# A minibinder against 3-hydroxyacyl-ACP dehydratase

A loop histidine, set between two stretches of strand, marked the binding site on the 3-hydroxyacyl-ACP dehydratase from Holophagaceae. A script chose mutations in a 76-residue minibinder against this site, applying each round to the incumbent, the best design so far. All structures and outcomes described here were computed, not measured.

Target sequence: MPFPGELRAKAGDPGTFALQVEENHPAFEGHFPHEPILSGLIQVDWAIRLGREVFACPGTFQGLEHLKFQAPIRPEEPLELDLTWDAAAGHLEFCYSGREGRKSQGIAVFRPTP

Starting binder sequence: GRTFELRVEVPAELRDRPAVETEDEVSMWVEPDPDDPERAIVEIIFPERPAVGTIVRVLTGPDYPYEEYIITEEDQ

Computed backbone of the complex, before any changes:
């Protein structure tokens, strides 16, 4: 799934992104025929891919901890994605936030590759 | 209370991909299926038993198809 067209890293704050998913984005095609909502599957995919670009996140993906989707993300909604990498634990923490607060959060867990 | 676990088989190519969406807080772990090398097991762990009617969406293919599982009284 391609990143949204409006995606900007915040200068001086690595791992923080401003983003907005355009109404015609492929992520909304055929997903929830009665209500266009950004899938939690795609939210996690983007968070991990961006985390790997910023922090490398070396190792093999093992799973997710404390994964929670508190509110739906809708088309054209201004969002912030905050990524934190704990290299000692192999943890990539992510949090999506909108105007009214947190949308989703979780921790991607990586194990060192031999 | 005790934790609740849902186990789902997925194609092995999904091993390194997120596989679940639900309204409850969960942990998810992925491991090879010991009985089928073309499959992987996604283990979804709820720290508390989910309410009846909770929807769990699980990734079933590389192009983001999913299946919905609805928690019933038999799952409690």
């Amino acid at each position: 799934m391609p990143f949204p067209g409006e995606l900007r890293a915040k200068a001086g704050d690595p791992g923080t992104f401003a983003l907005q998913v355009e109404e015609n984005h492929p992520a909304f095609e055929g997903h929830f025929p009665h209500e266009p909502i950004l899938s939690g599957l795609i939210q996690v995919d983007w968070a991990i891919r961006l985390g790997r670009e910023v922090f490398a996140c070396p190792g093999t993906f093992q799973g997710l901890e404390h994964l929670k989707f508190q509110a739906p993300i809708r088309p054209e909604e201004p969002l912030e994605l905050d990524l934190t990498w704990d290299a000692a634990a192999g943890h990539l923490e992510f949090c999506y936030s909108g105007r009214e607060g947190r949308k989703s959060q979780g921790i991607a867990v990586f194990r060192p590759t031999p | 209370g005790r934790t609740f676990e849902l186990r789902v088989e997925v194609p092995a190519e999904l091993r390194d991909r997120p596989a679940v969406e639900t309204e409850d807080e969960v942990s998810m772990w992925v491991e090879p299926d010991p009985d089928d090398p073309e499959r992987a097991i996604v283990e979804i762990i709820f720290p508390e038993r989910p309410a009846v009617g909770t929807i769990v969406r699980v990734l079933t293919g590389p192009d983001y198809p999913y299946e919905e599982y609805i928690i019933t009284e038999e799952d409690q």

The binder's second strand paired through its backbone with target Gln62, Leu64, His66 and Leu67, while binder loops met the helix carrying target Gly40, Leu41 and Asp45.

## The paired strand and its approach loop

Round 1 made Thr22Lys, in a binder loop residue that grazed target Phe69. The variant ranked far worse and could not be placed reliably on the target. A long, charged side chain may have disturbed the loop, though so faint a contact explained little.

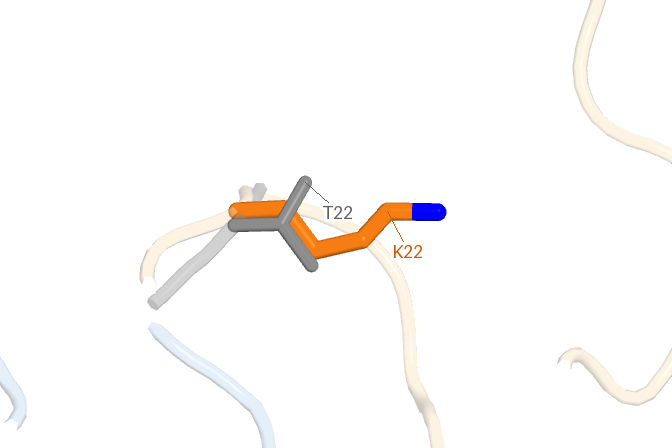
Thr22Lys, with the old side chain gray and the new one orange; target residues, blue in close-ups, were too distant to be drawn here. Here and below, any dashes link polar atoms that lie close in one sampled model; the text goes by what most predictions agree on, which may be fewer bonds.

Round 2 combined Trp29His with Arg57Leu. Binder Trp29, on the paired strand, lay against target Gln62, Gly63, Glu65 and Val109, and Arg57, on the fourth strand, against target Phe32. Predicted binding was reduced. Both smaller replacements only skimmed the target, suggesting that lost packing at either position was responsible.

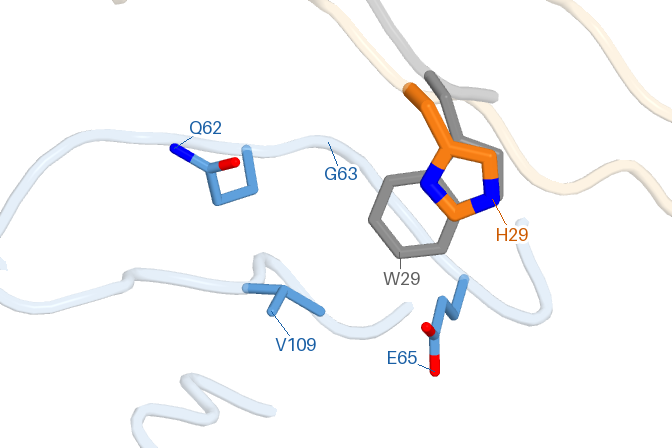
Trp29His beside target Gln62, Gly63, Glu65 and Val109.

Round 3 introduced Glu21Leu and Leu59Asp. The binder's loop residue Glu21 met target Ser39, Gly40, Leu41 and Phe69 and hydrogen-bonded to the Gly40 backbone, while its fourth-strand Leu59 covered target Leu41. The design ranked far lower, with no dependable binding mode. Leucine's side chain cannot hydrogen-bond and aspartate is a poor neighbour for leucine, so either change could have contributed.

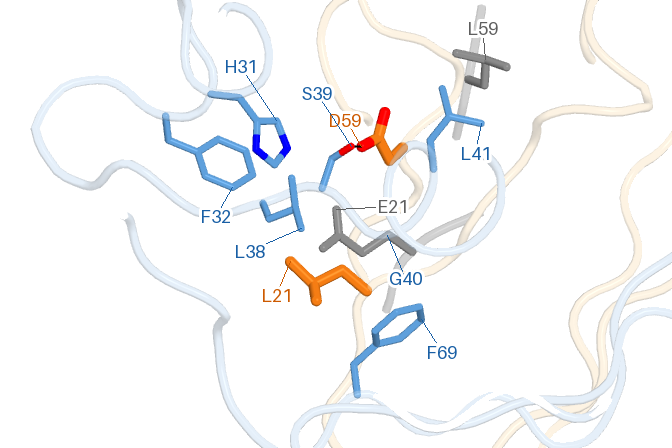
Glu21Leu and Leu59Asp near target Ser39, Gly40, Leu41 and Phe69.

In round 4, Glu23Arg reversed the charge of a binder loop residue in marginal contact with target Phe69. Predicted binding was essentially unchanged, and the mutation was not kept. Arginine stayed equally peripheral, so charge probably mattered little here.

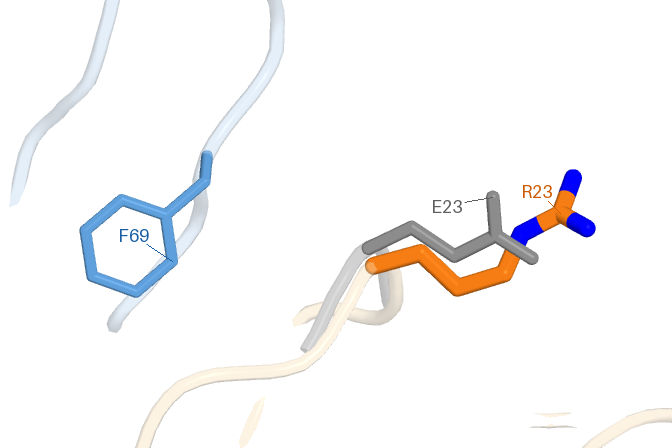
Glu23Arg beside target Phe69.

Round 5 paired Pro18Val, at a loop residue resting on target Val44, with Glu21Leu, at the hydrogen bond to target Gly40. The variant was expected to be a far weaker binder, and its placement was uncertain. Suspicion fell on the leucine shared with round 3, although it was not tested alone.

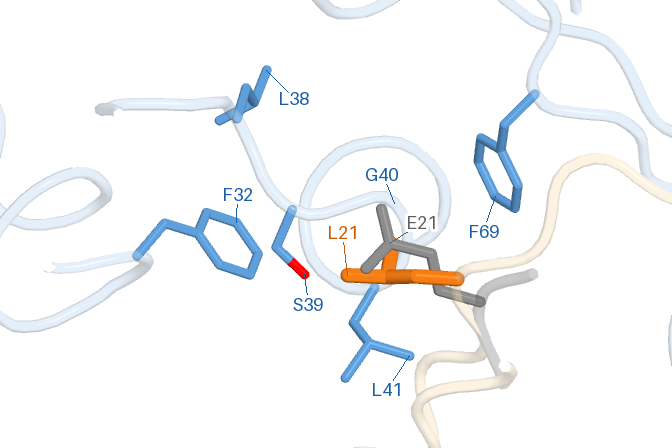
Glu21Leu, laid onto the earlier design's pose, near target Ser39, Gly40, Leu41 and Phe69.

Round 6 tried Glu23Gly, near target Phe69, and Trp29Ser, over target Gln62, Gly63, Glu65 and Val109. It ranked worse, and no trustworthy complex emerged. Loss of the broad indole ring was a plausible cause, as was a more flexible loop.

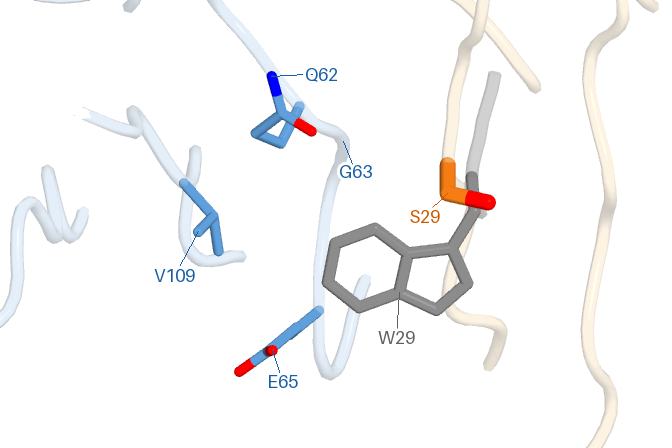
Trp29Ser with target Gln62, Gly63, Glu65 and Val109.

Round 7 applied Glu21Ser and Leu59Asn, both at residues touching target Leu41. The variant ranked about level with the starting design, which remained the incumbent. Binder Ser21 lost the hydrogen bond but still met target Gly40, Leu41 and Phe69, and binder Asn59 still met Leu41. Binder Tyr64 left target Met1, but new hydrogen bonds from Tyr64 and Tyr66 to target His31 and Gly30 may have compensated.

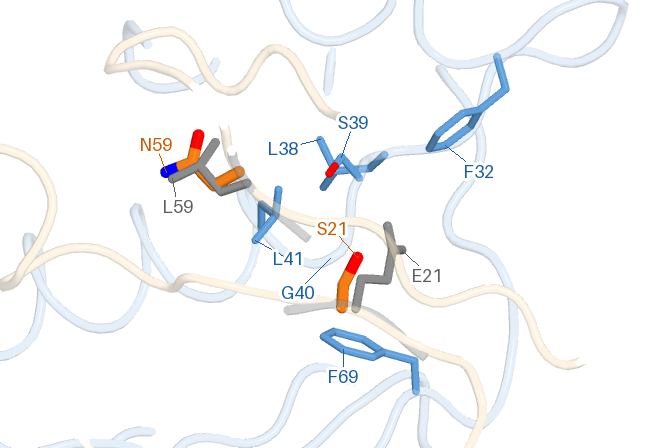
Glu21Ser and Leu59Asn near target Gly40, Leu41 and Phe69.

Round 8 brought together Glu5Arg, on the first strand and without lasting target contact, and Ser27Asn, on the paired strand, where serine brushed target Leu64, Glu65 and His66. Predicted binding improved, and both mutations entered the incumbent. Binder Asn27 lay against target Glu65 and hydrogen-bonded to the His66 backbone, while binder Arg5 found no steady partner. The amide's longer reach was the likelier explanation, though neither mutation was isolated.

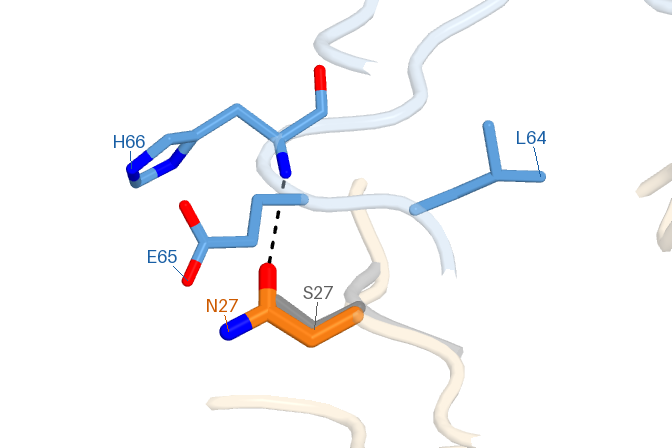
Ser27Asn beside target Leu64, Glu65 and His66.

## Around the target's helix and histidine

Round 9 shortened two binder loop residues through Glu21Asp and Glu25Asp. Glu21 had hydrogen-bonded to target Gly40, and Glu25 to target His66 while also touching Lys68. The variant ranked lower than the new incumbent. Asp21 kept its bond but lost target Ser39, and Asp25 exchanged His66 for a salt bridge with target Lys68. Preserving charge without reach was apparently insufficient at one or both positions.

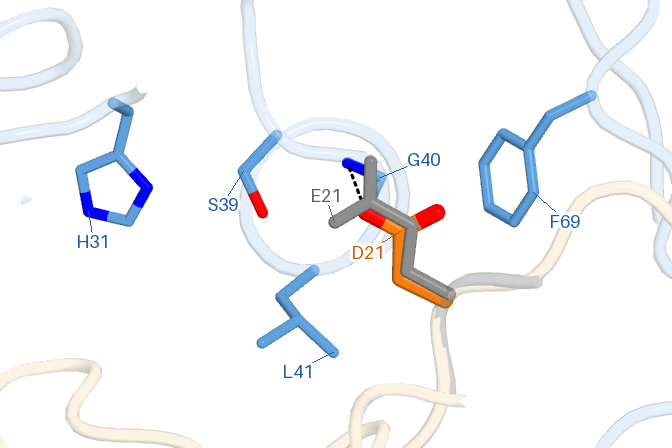
Glu21Asp near target Ser39, Gly40 and Leu41.

Round 10 tested Ala19Ser, in a loop residue nestled against target Leu41 and Val44. The ranking hardly moved, and the incumbent stood. Serine touched both more lightly, suggesting that this small hydrophobic contact was dispensable.

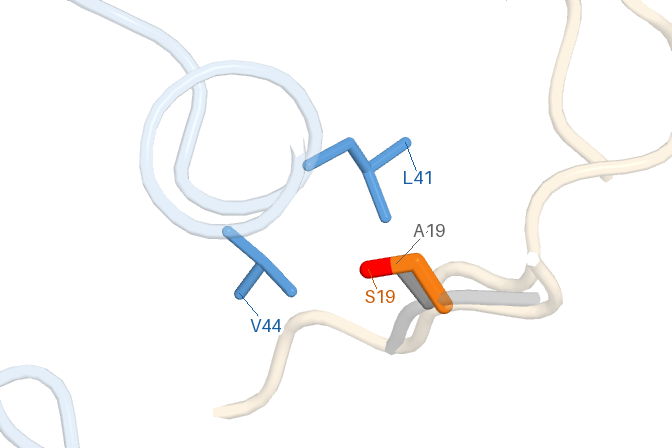
Ala19Ser beside target Leu41 and Val44.

In round 11, Asp16Ala replaced a loop residue that formed a salt bridge with target Arg52. A weaker binder was predicted. Alanine made no persistent contact, so the missing charge pair was the probable cause in this design.

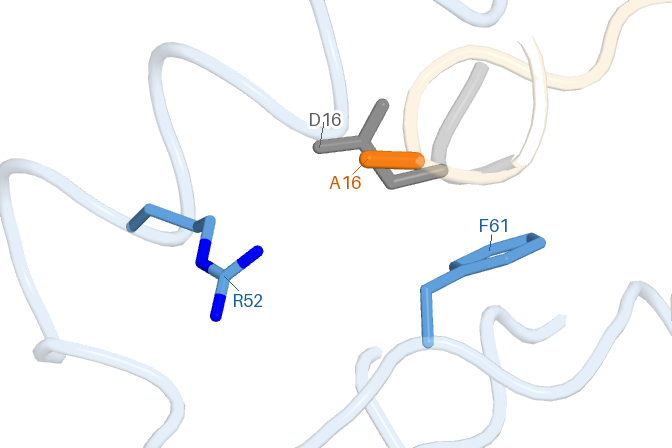
Asp16Ala with target Arg52 and Phe61.

Round 12 joined Arg17Ala, at a loop residue salt-bridged to target Asp45, with Asn27Thr, at the hydrogen bond to the target His66 backbone. It ranked worse. Binder Ala17 merely grazed target Phe61, and Thr27 retained contact with target Glu65 but not the hydrogen bond. Either lost polar interaction could have accounted for the decline.

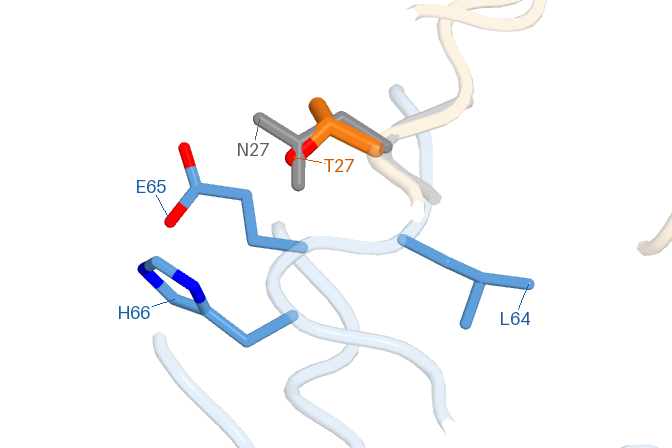
Asn27Thr beside target Leu64, Glu65 and His66.

Round 13 made Glu25Asp, beside target His66 and Lys68, and Tyr64Glu. The binder's loop tyrosine had covered target Met1, Leu41, Ile42 and Asp45 and hydrogen-bonded to Asp45. Predicted binding was greatly reduced. Asp25 again bridged to target Lys68, while Glu64 lost the ring's contacts and put a negative charge near target Asp45. Since round 9 also contained Glu25Asp and fell less, the tyrosine replacement probably did much of the damage.

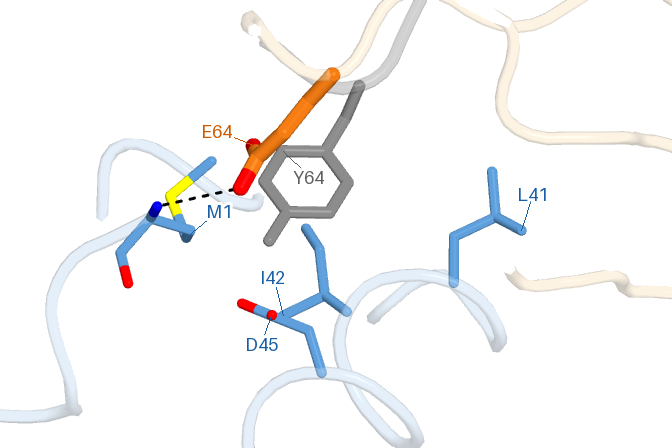
Tyr64Glu with target Met1, Leu41, Ile42 and Asp45.

Round 14 substituted Asn27His, opposite target Glu65 and His66. The two designs ranked about equally, and asparagine was retained. Histidine touched both target residues and preserved the hydrogen bond to the His66 backbone, consistent with that bond mattering more than which side chain supplied it.

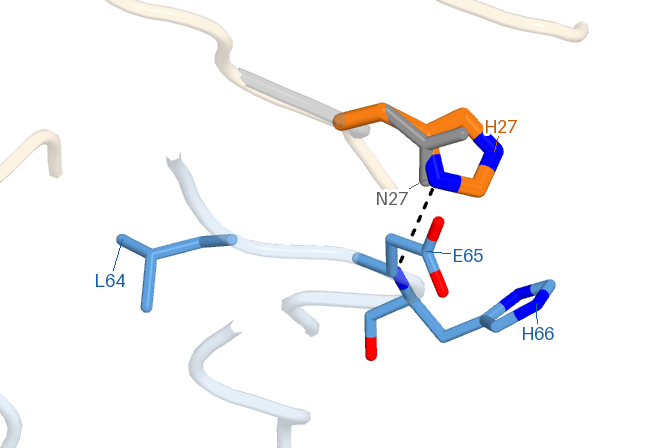
Asn27His beside target Leu64, Glu65 and His66.

Round 15 coupled Glu21Leu, at the contact with target Ser39, Gly40 and Leu41, to Leu59Ile, also against Leu41. The variant ranked far worse and had no reliable docked position. Leucine at binder position 21 had now accompanied a large decline with three different partners, this one conservative, which implied that it suited the site poorly.

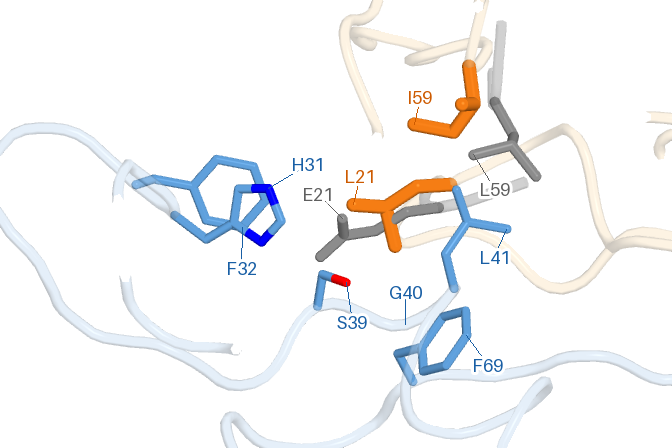
Glu21Leu and Leu59Ile near target Ser39, Gly40, Leu41 and Phe69.

## The surface from target Phe61 to Met1

Round 16 made Pro18Ser, in a loop residue that by then rested on target Phe61. It ranked higher and became the incumbent. Serine only brushed target Phe61 and Leu64, and binder Arg57 lost its contact with target Phe32. The contacts did not explain the gain, although removing proline's backbone constraint may have relaxed the loop.

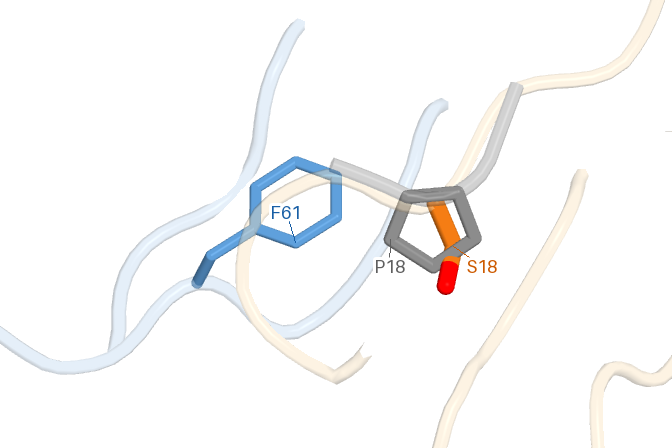
Pro18Ser beside target Phe61.

Round 17 combined Ala19Ser, against target Val44, with Pro65Asp, at a fifth-strand residue lacking stable target contact. The variant was expected to be a stronger binder, and both mutations were carried forward. Ser19 lightly touched target Leu41, Val44 and Leu64, and Asp65 had no steady partner. Binder Tyr64 gained a hydrogen bond to the target Met1 backbone, while binder Arg15 lost one to target Phe61. Because Ala19Ser alone had been neutral, Pro65Asp may have helped by repositioning Tyr64, but that earlier test used a different incumbent.

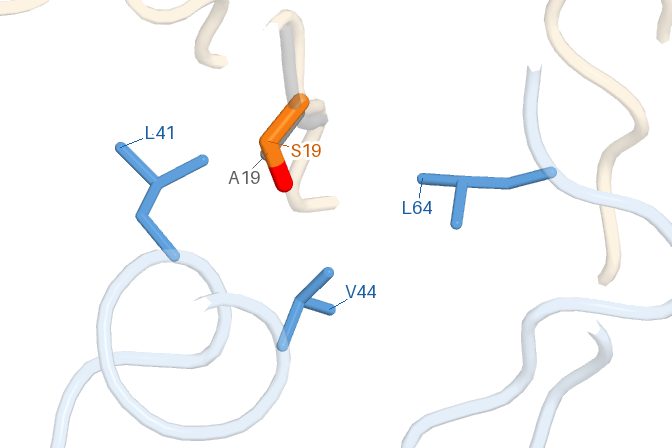
Ala19Ser with target Leu41, Val44 and Leu64.

Round 18 tried Asp16Leu, where aspartate now only skirted target Thr60 and Phe61. Predicted binding was about the same, and aspartate stayed. Leucine made similar glancing contacts. Unlike in round 11, there was no salt bridge to lose, which probably explained the tolerance.

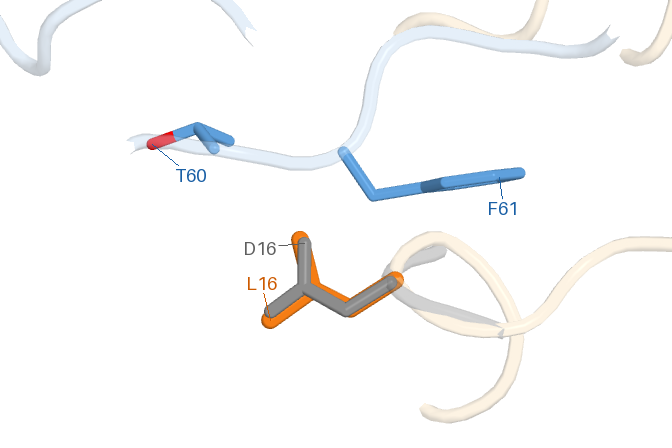
Asp16Leu beside target Thr60 and Phe61.

Round 19 introduced Ser19Gly and Tyr64Gly. The serine lay loosely by target Leu41, Val44 and Leu64, and the tyrosine engaged target Met1, Ile42 and Asp45. The design ranked lower. Gly19 remained peripheral and Gly64 made no lasting contact. Binder Arg15 and Arg17 regained their interactions with target Phe61 and Asp45, perhaps partly offsetting the missing ring or looser loops.

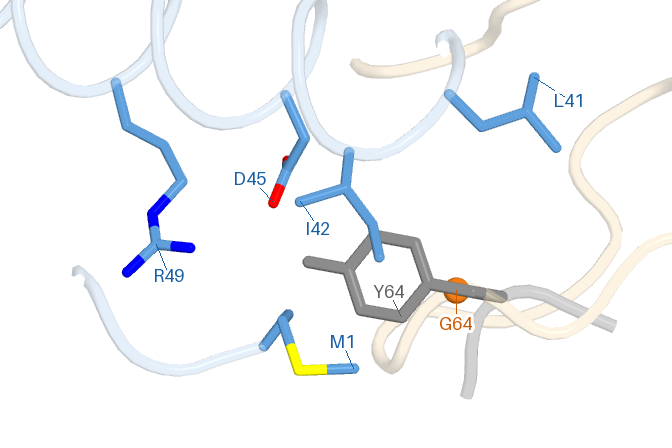
Tyr64Gly with target Met1, Leu41, Ile42, Asp45 and Arg49.

## The interface as a whole

The best design came from round 17 and carried Glu5Arg, Pro18Ser, Ala19Ser, Ser27Asn and Pro65Asp. It ranked far better than the start, and its interface was predicted with confidence.

Final binder sequence: GRTFRLRVEVPAELRDRSSVETEDEVNMWVEPDPDDPERAIVEIIFPERPAVGTIVRVLTGPDYDYEEYIITEEDQ

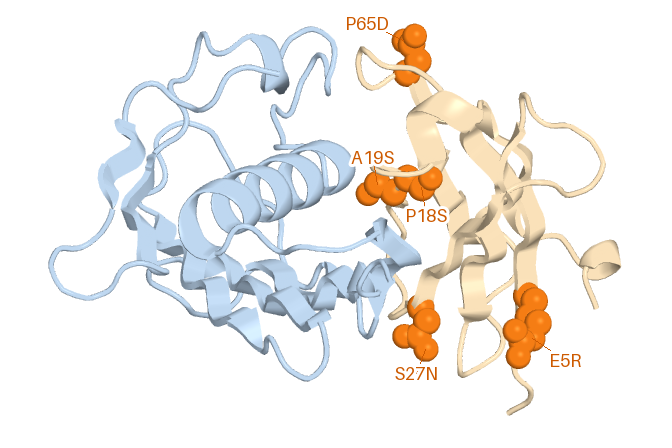
The final complex, with the target pale blue, the binder pale orange and side chains that differ from the start as orange spheres.

The predictions favored a binder whose Val26, Met28 and Val30 paired with the target backbone between Gln62 and Leu67. Around that strand, they favored glutamate at binder position 25 to reach target His66, asparagine or histidine at 27 to bond with the His66 backbone, and a large aromatic at 29 over target Gln62, Glu65 and Val109.

At the target helix, they favored a polar residue at binder position 21 beside target Gly40, and tyrosine at 64 to cover target Ile42 and hydrogen-bond to Met1 and Asp45. Binder Leu59 and Tyr66 covered target Leu41, although Asn59 was tolerated alongside Ser21. Serine was preferred to proline at binder position 18.

The changes to avoid, inferred mostly from paired mutations, were leucine at binder position 21, lysine at 22, smaller residues at 29, an acid or glycine at 64, and removal of an existing salt bridge.